Side-chain changes in a nanobody modelled against a bacterial DUF5619 domain-containing protein

A loop tryptophan was the most distinctive residue of the target site, which also took in neighbouring strands and helices. All structures and binding outcomes described here were computed rather than measured.

Target sequence: METCVPLRRDMLVNPVDIRVDDPSLDFAAAKKIADEAARRISPDATLLAWFDRKEGAFSPVWGCSGRAKPSWLVYAESRGGNIVIDINDEAYVFVYLG

Starting nanobody (VHH): QVQLVESGGGLVQPGGSLRLSCVDSRSIVSISEANWYRQAPGKERELVAALFIDGDTGYADSVKGRFTISRDNAKNTVYLQMRDLKPEDTAVYYCNLIDFNTGKETPWGQGTQVTVSS

Here is the predicted structure of the unmutated complex.
């Protein structure tokens, strides 16, 4: 039986927490904020993966398999993802290679 | 407004090859991720190939080594090259794109039928 593992904060390594007090925050706005934060850490930061709790969306969408972490997070870590931007308590999470 | 068109399906003998195409005819989508799914009669739609945001790929075990996903950014087209086709590959194949700017998946198209029969 295959199951998707829901994201928990303790799965994130050294996340940079950002609070955005905007009830209309959407993916495009969150991504812009995250991109700016990641570039301050590493000007060459490259997006590897993301998660949007409100829409229940993520990328990569590569399938659920009884893993300890969500597949998109496993993917990003396997590619060397080392910059984690966490917006509004995992409402949006973005992982970059810096 | 996004309209995906899958094509390239057909009837082929076992061991044959086909190349499927997925075109965003309006060239609206900035492709973050491209996926190919298939659905056989009486079965759930399954993900068979993916092209990720950084250019890496993933494949279902049942097609690994036989299928190759690729893209031509100039044409905003995604391909699925299928080789060594087997009867169990018979299905309607669908592409699905994720827009880099919105994070949203495209609506499903009509798909393209692949039939592998001896």
């Amino acid at each position: 039986m295959e199951t998707c593992v829901p994201l928990r904060r303790d799965m994130l390594v050294n996340p940079v927490d950002i609070r955005v007090d905007d009830p209309s925050l959407d993916f495009a706005a969150a991504k812009k904020i995250a991109d700016e934060a990641a570039r301050r850490i590493s000007p060459d930061a490259t997006l590897l993966a993301w998660f949007d709790r409100k829409e229940g969306a993520f990328s990569p969408v590569w399938g659920c398999s009884g893993r300890a972490k969500p597949s998109w997070l496993v993917y990003a870590e396997s590619r060397g993802g080392n910059i984690v931007i966490d917006i509004n308590d995992e409402a949006y999470v973005f992982v970059y290679l810096g | 407004q996004v309209q995906l068109v899958e094509s390239g399906g057909g009837l082929v003998q076992p061991g044959g090859s086909l190349r499927l195409s997925c075109v965003d005819s309006r060239s609206i989508v900035s492709i973050s991720e491209a996926n190919w799914y298939r659905q056989a009669p009486g079965k759930e739609r399954e993900l068979v190939a993916a092209l990720f945001i950084d250019g890496d790929t993933g494949y279902a075990d049942s097609v690994k080594g036989r299928f190759t996903i690729s893209r031509d950014n100039a044409k905003n087209t995604v391909y699925l090259q299928m080789r060594d086709l087997k009867p169990e590959d018979t299905a309607v194949y669908y592409c699905n794109l994720i827009d880099f700017n919105t994070g949203k998946e495209t609506p499903w198209g009509q798909g393209t039928q692949v039939t592998v029969s001896s």

Numbering runs sequentially along each chain, not by an antibody scheme. In the starting model, that tryptophan, target W62, lay against binder framework L47 and CDR2 residues A50 and F52. Binder E33 (CDR1) hydrogen-bonded to target S59 and the V61 backbone, while binder D54 and D56 (CDR2) formed salt bridges with target R79. In CDR3, I98 and F100 rested on target W50 and K31, respectively. Each candidate was made from, and compared with, the best design so far, called the working design.

(1) For A34N, in CDR1, predicted binding improved greatly. Neither alanine nor asparagine made steady target contact, but other residues shifted. Binder F100 left target K31 for L47 and W50, binder I98 gained target V61, and binder I53 lost target L47 and L48. The asparagine may have acted indirectly, by reseating the binding loops. A34N was carried forward.

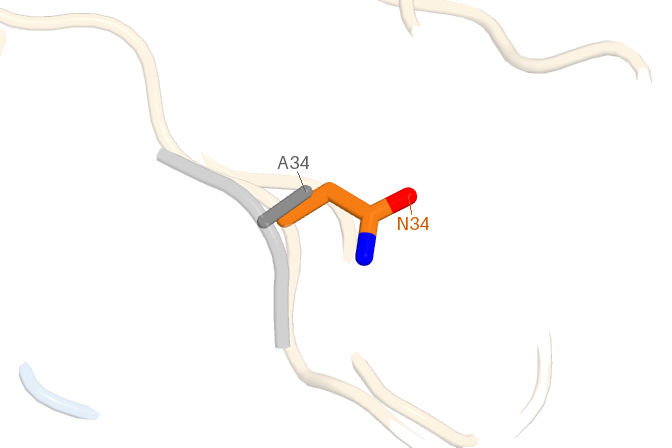
A34N, with the old side chain gray and the new one orange; target residues, blue in the close-ups, are too distant to appear here. Only one of the repeated predictions is pictured each time, with dashes for its possible hydrogen bonds; only those that persist from model to model count as bonds in the text.

(2) The predicted affinity of E33M+F100L fell far below that of the working design, and no reliable bound pose emerged. Methionine could not reproduce the glutamate's hydrogen bonds to target S59 and V61, and leucine offered less surface than phenylalanine to target L47, W50 and S59. Either change could have been responsible.

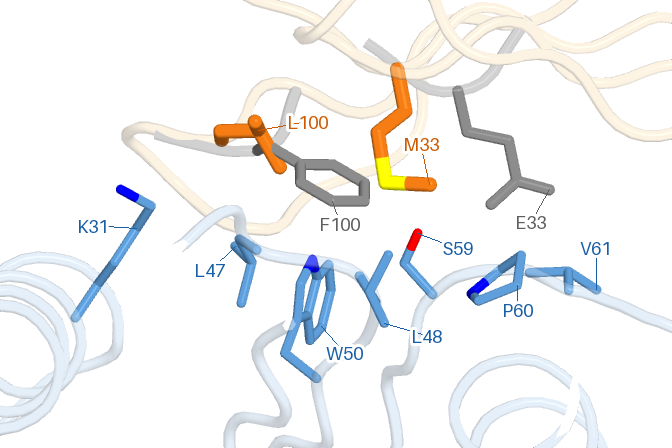
E33M+F100L with target K31, L47, L48, W50, S59, P60 and V61.

(3) The I31T variant was predicted to bind about as strongly as the working design. This CDR1 position had no steady target contact as either isoleucine or the smaller, polar threonine, which probably explained the tolerance. The change was not kept.

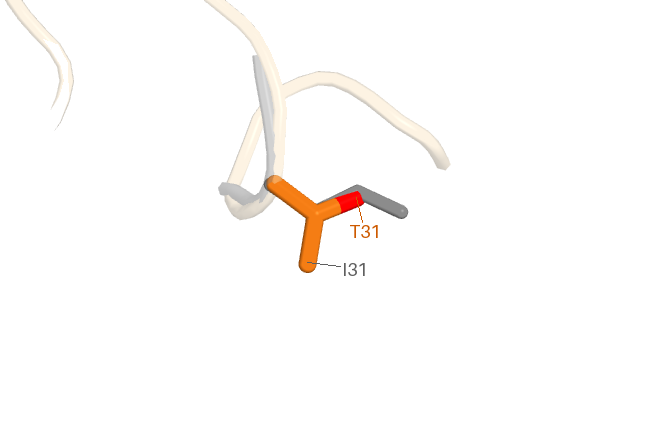
I31T, with no target residue near enough to draw.

(4) With V29I, also in CDR1, predicted binding held about level. Neither side chain engaged the target steadily. Binder I53 regained its packing against target L48, but without evident benefit, and V29 was retained.

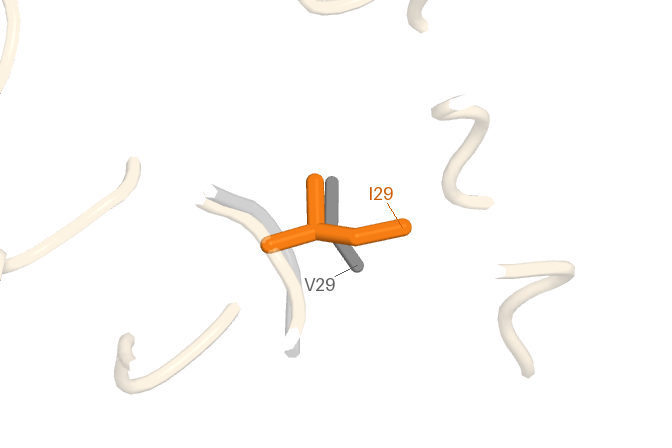
V29I, with no target residue within drawing range.

(5) For A50Y, in CDR2, the affinity prediction was a steep decline. The alanine had only grazed target W62, and the tyrosine variant could not be placed on the target with confidence. The space beside the tryptophan was probably too tight for another ring.

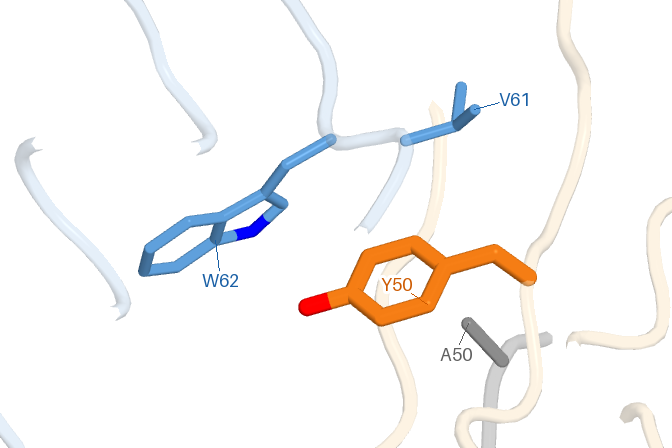
A50Y beside target V61 and W62.

(6) The G103V variant was expected to bind far less strongly than the working design. This CDR3 glycine had lightly brushed target F27, W50 and A57, and valine left the pose uncertain. A branched side chain may have crowded those residues or restricted a backbone shape that glycine allowed.

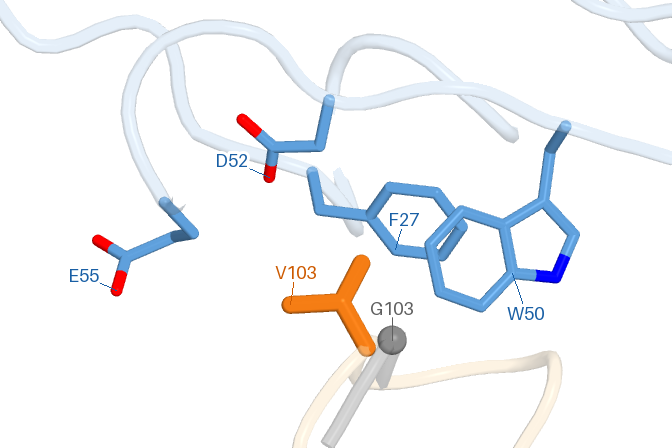
G103V near target F27, W50, D52 and E55.

(7) With I31V+F100Y, predicted binding improved. Binder position 31 still made no steady target contact. Y100 kept the phenylalanine's packing on target L47, W50 and S59 and added hydrogen bonds to S59 and the L48 backbone. A hydroxyl finding polar partners beside an already seated ring was a plausible explanation, although neither change was tested alone. Both entered the working design.

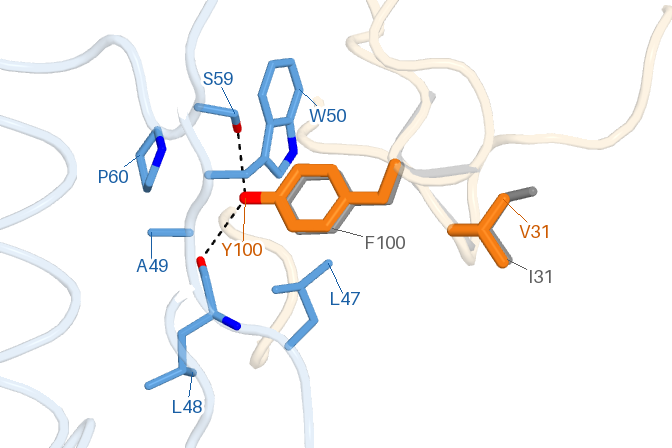
I31V+F100Y with target L47, L48, A49, W50, S59 and P60.

(8) Computed affinity for I98Y+G103I dropped sharply, and the model gave no dependable pose. Binder I98 had nestled against target W50, S59 and V61, where tyrosine may have been too large. Isoleucine at 103 added branched bulk, as valine had, so the cost of I98Y itself remained unknown.

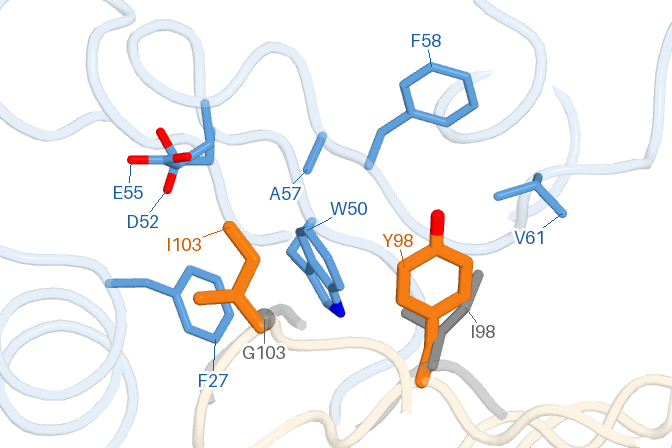
I98Y+G103I with target F27, W50, D52, E55, A57, F58 and V61.

(9) The D54Y variant was predicted to bind much more weakly than the working design. The aspartate had packed on target L48, hydrogen-bonded to Y75 and paired with the positive charge of R79. Tyrosine lay against target T46 and L48 without those polar links. Binder D56 picked up a hydrogen bond to target Y75, which apparently did not compensate.

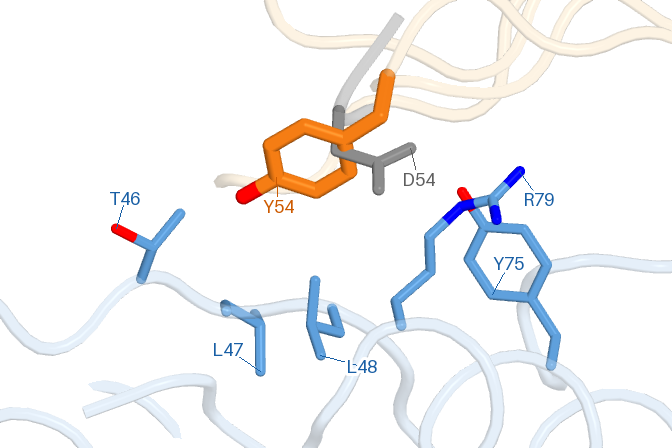
D54Y among target T46, L47, L48, Y75 and R79.

(10) With E33W+N101S, predicted binding worsened greatly, and no convincing complex was obtained. Tryptophan put a bulky ring in place of the carboxylate that had accepted hydrogen bonds from target S59 and V61. Binder N101, in CDR3, had only skimmed target F27, A28 and K31. Position 33 was thus the likelier cause, but it was not isolated.

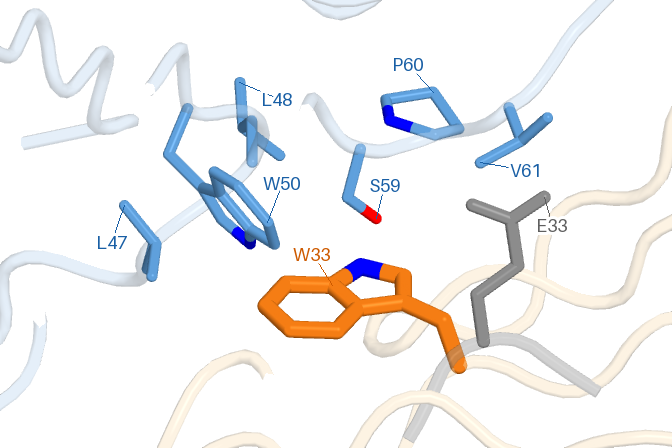
E33W with target L47, L48, W50, S59, P60 and V61.

(11) For G103W, modelled affinity showed a large decline from the working design. The glycine's faint contact with target F27, W50 and A57 gave way to an unresolved pose. Together with the valine result, this suggested little room for a side chain, whether aliphatic or aromatic.

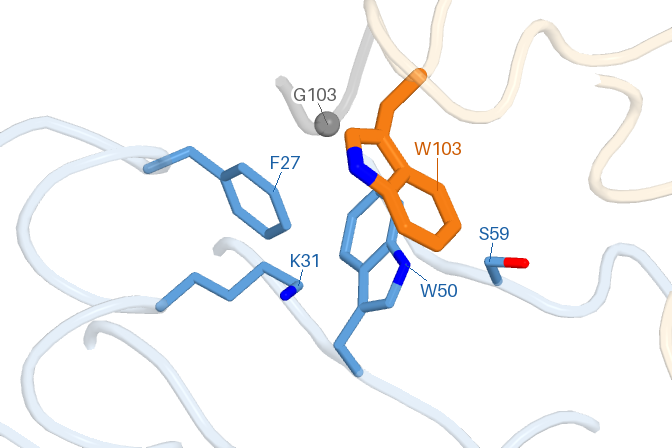
G103W near target F27, K31, W50 and S59.

(12) The Y59I+T102L variant was expected to bind about as well as the working design. Before and after, binder position 59 (CDR2) made only glancing contact with target W62, as did position 102 (CDR3) with target F27. Binder A50 settled against W62, to no clear advantage. Both changed positions appeared peripheral, and the pair was not adopted.

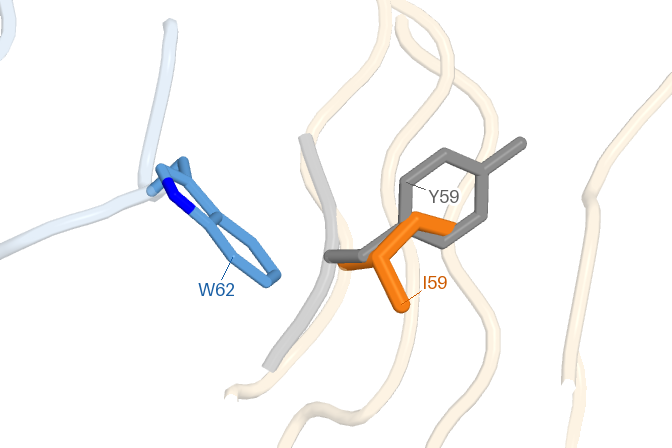
Y59I beside target W62.

(13) With G58D, in CDR2, predicted binding became far weaker. Glycine had scarcely reached target W62, whereas aspartate packed against it and formed a hydrogen bond. Binder A50 also gained contact with W62, while binder D54 lost target L48. These contacts did not readily explain so large a loss; backbone strain or an extra negative charge near binder D54 and D56 may have contributed.

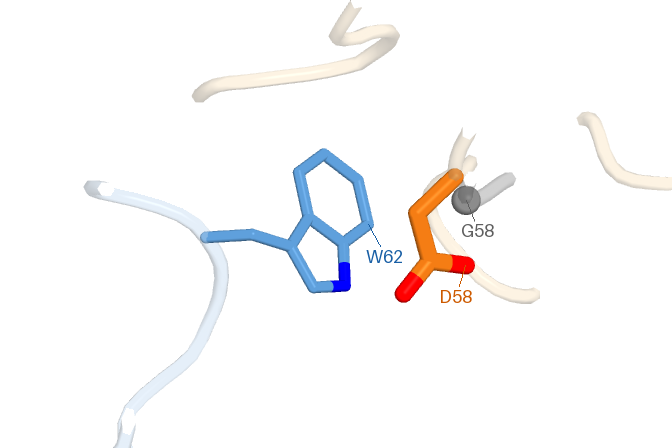
G58D beside target W62.

(14) The affinity predicted for D54W+G58S was far lower than for the working design. Tryptophan packed only on target T46, giving up L48, Y75 and R79, while serine packed on and hydrogen-bonded to target W62. Binder E33 gained packing on target V61, and binder D56 a hydrogen bond to Y75. In CDR3, however, I98 lost target V61, and Y100 lost target W50 and its bond to the L48 backbone. The disturbance could not be assigned to either change alone.

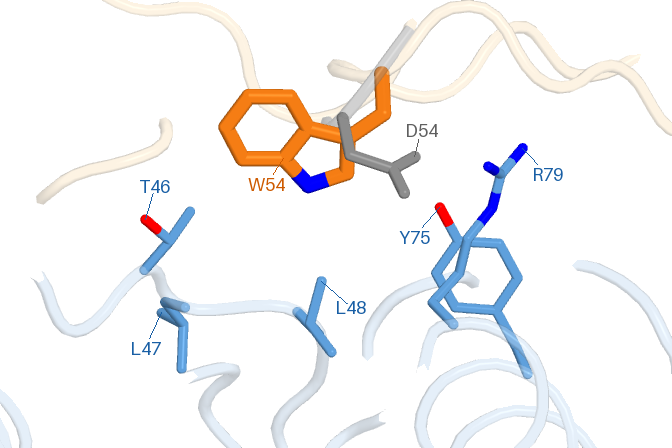
D54W among target T46, L47, L48, Y75 and R79.

(15) The E33Y+G103W variant was predicted to bind far less strongly than the working design, and it lacked a trustworthy pose. Tyrosine removed the carboxylate that had engaged target S59 and V61. G103W alone had already produced a similar outcome, however, so this candidate said little about binder position 33.

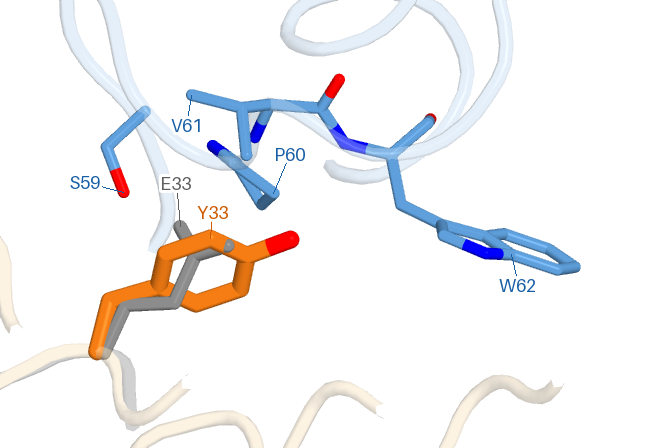
E33Y, with the variant laid onto the earlier design's pose, near target S59, P60, V61 and W62.

(16) With D54H, predicted binding worsened greatly. Histidine packed on target T46 and L48 and hydrogen-bonded to the L47 backbone, but it lost the aspartate's links to Y75 and R79. Binder D56 again bonded to target Y75, and binder Y100 lost its bond to the target L48 backbone. As with tyrosine, new contacts seemed a poor exchange for a compact negative side chain facing arginine.

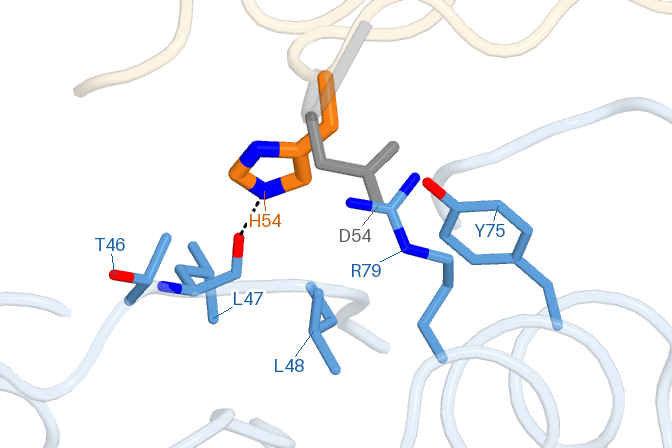
D54H among target T46, L47, L48, Y75 and R79.

The best design overall was candidate 7, which carried I31V+A34N+F100Y. It had a confidently modelled interface and was predicted to bind far better than the starting nanobody.

Final sequence: QVQLVESGGGLVQPGGSLRLSCVDSRSIVSVSENNWYRQAPGKERELVAALFIDGDTGYADSVKGRFTISRDNAKNTVYLQMRDLKPEDTAVYYCNLIDYNTGKETPWGQGTQVTVSS

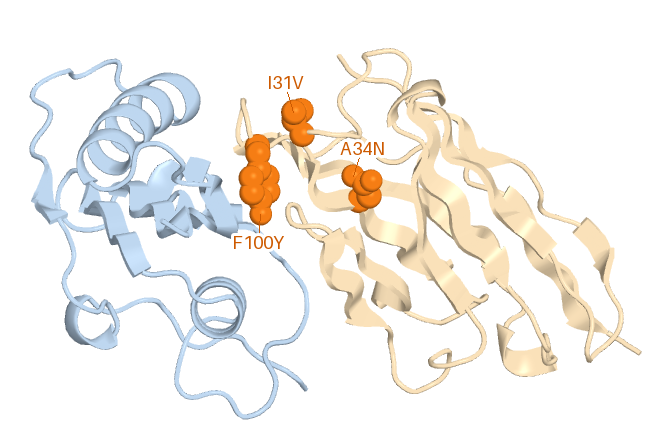
The whole final complex, with the target pale blue, the binder pale orange and the side chains that differ from the start as orange spheres.

For this target, the predictions favored nonpolar packing combined with well-placed polar groups. Binder I98 and Y100 covered target W50, with the tyrosine also hydrogen-bonding to S59 and the L48 backbone, and binder I53 rested on target L48. Binder L47 and F52 supplied aliphatic and aromatic surface for target W62. Acidic side chains at binder 54 and 56 complemented target R79 and the adjacent Y75. Glutamate at binder 33 suited target S59 and the V61 backbone, although it was never changed alone. Asparagine was preferred to alanine at binder 34 despite making no steady target contact.

The predictions favored keeping binder position 50 small and leaving glycine at 58 and 103. They argued against rings in place of D54 and, less conclusively, E33. Binder positions 29, 31, 59 and 102 tolerated the changes tried, but light contact with the target was no assurance of room for a larger side chain.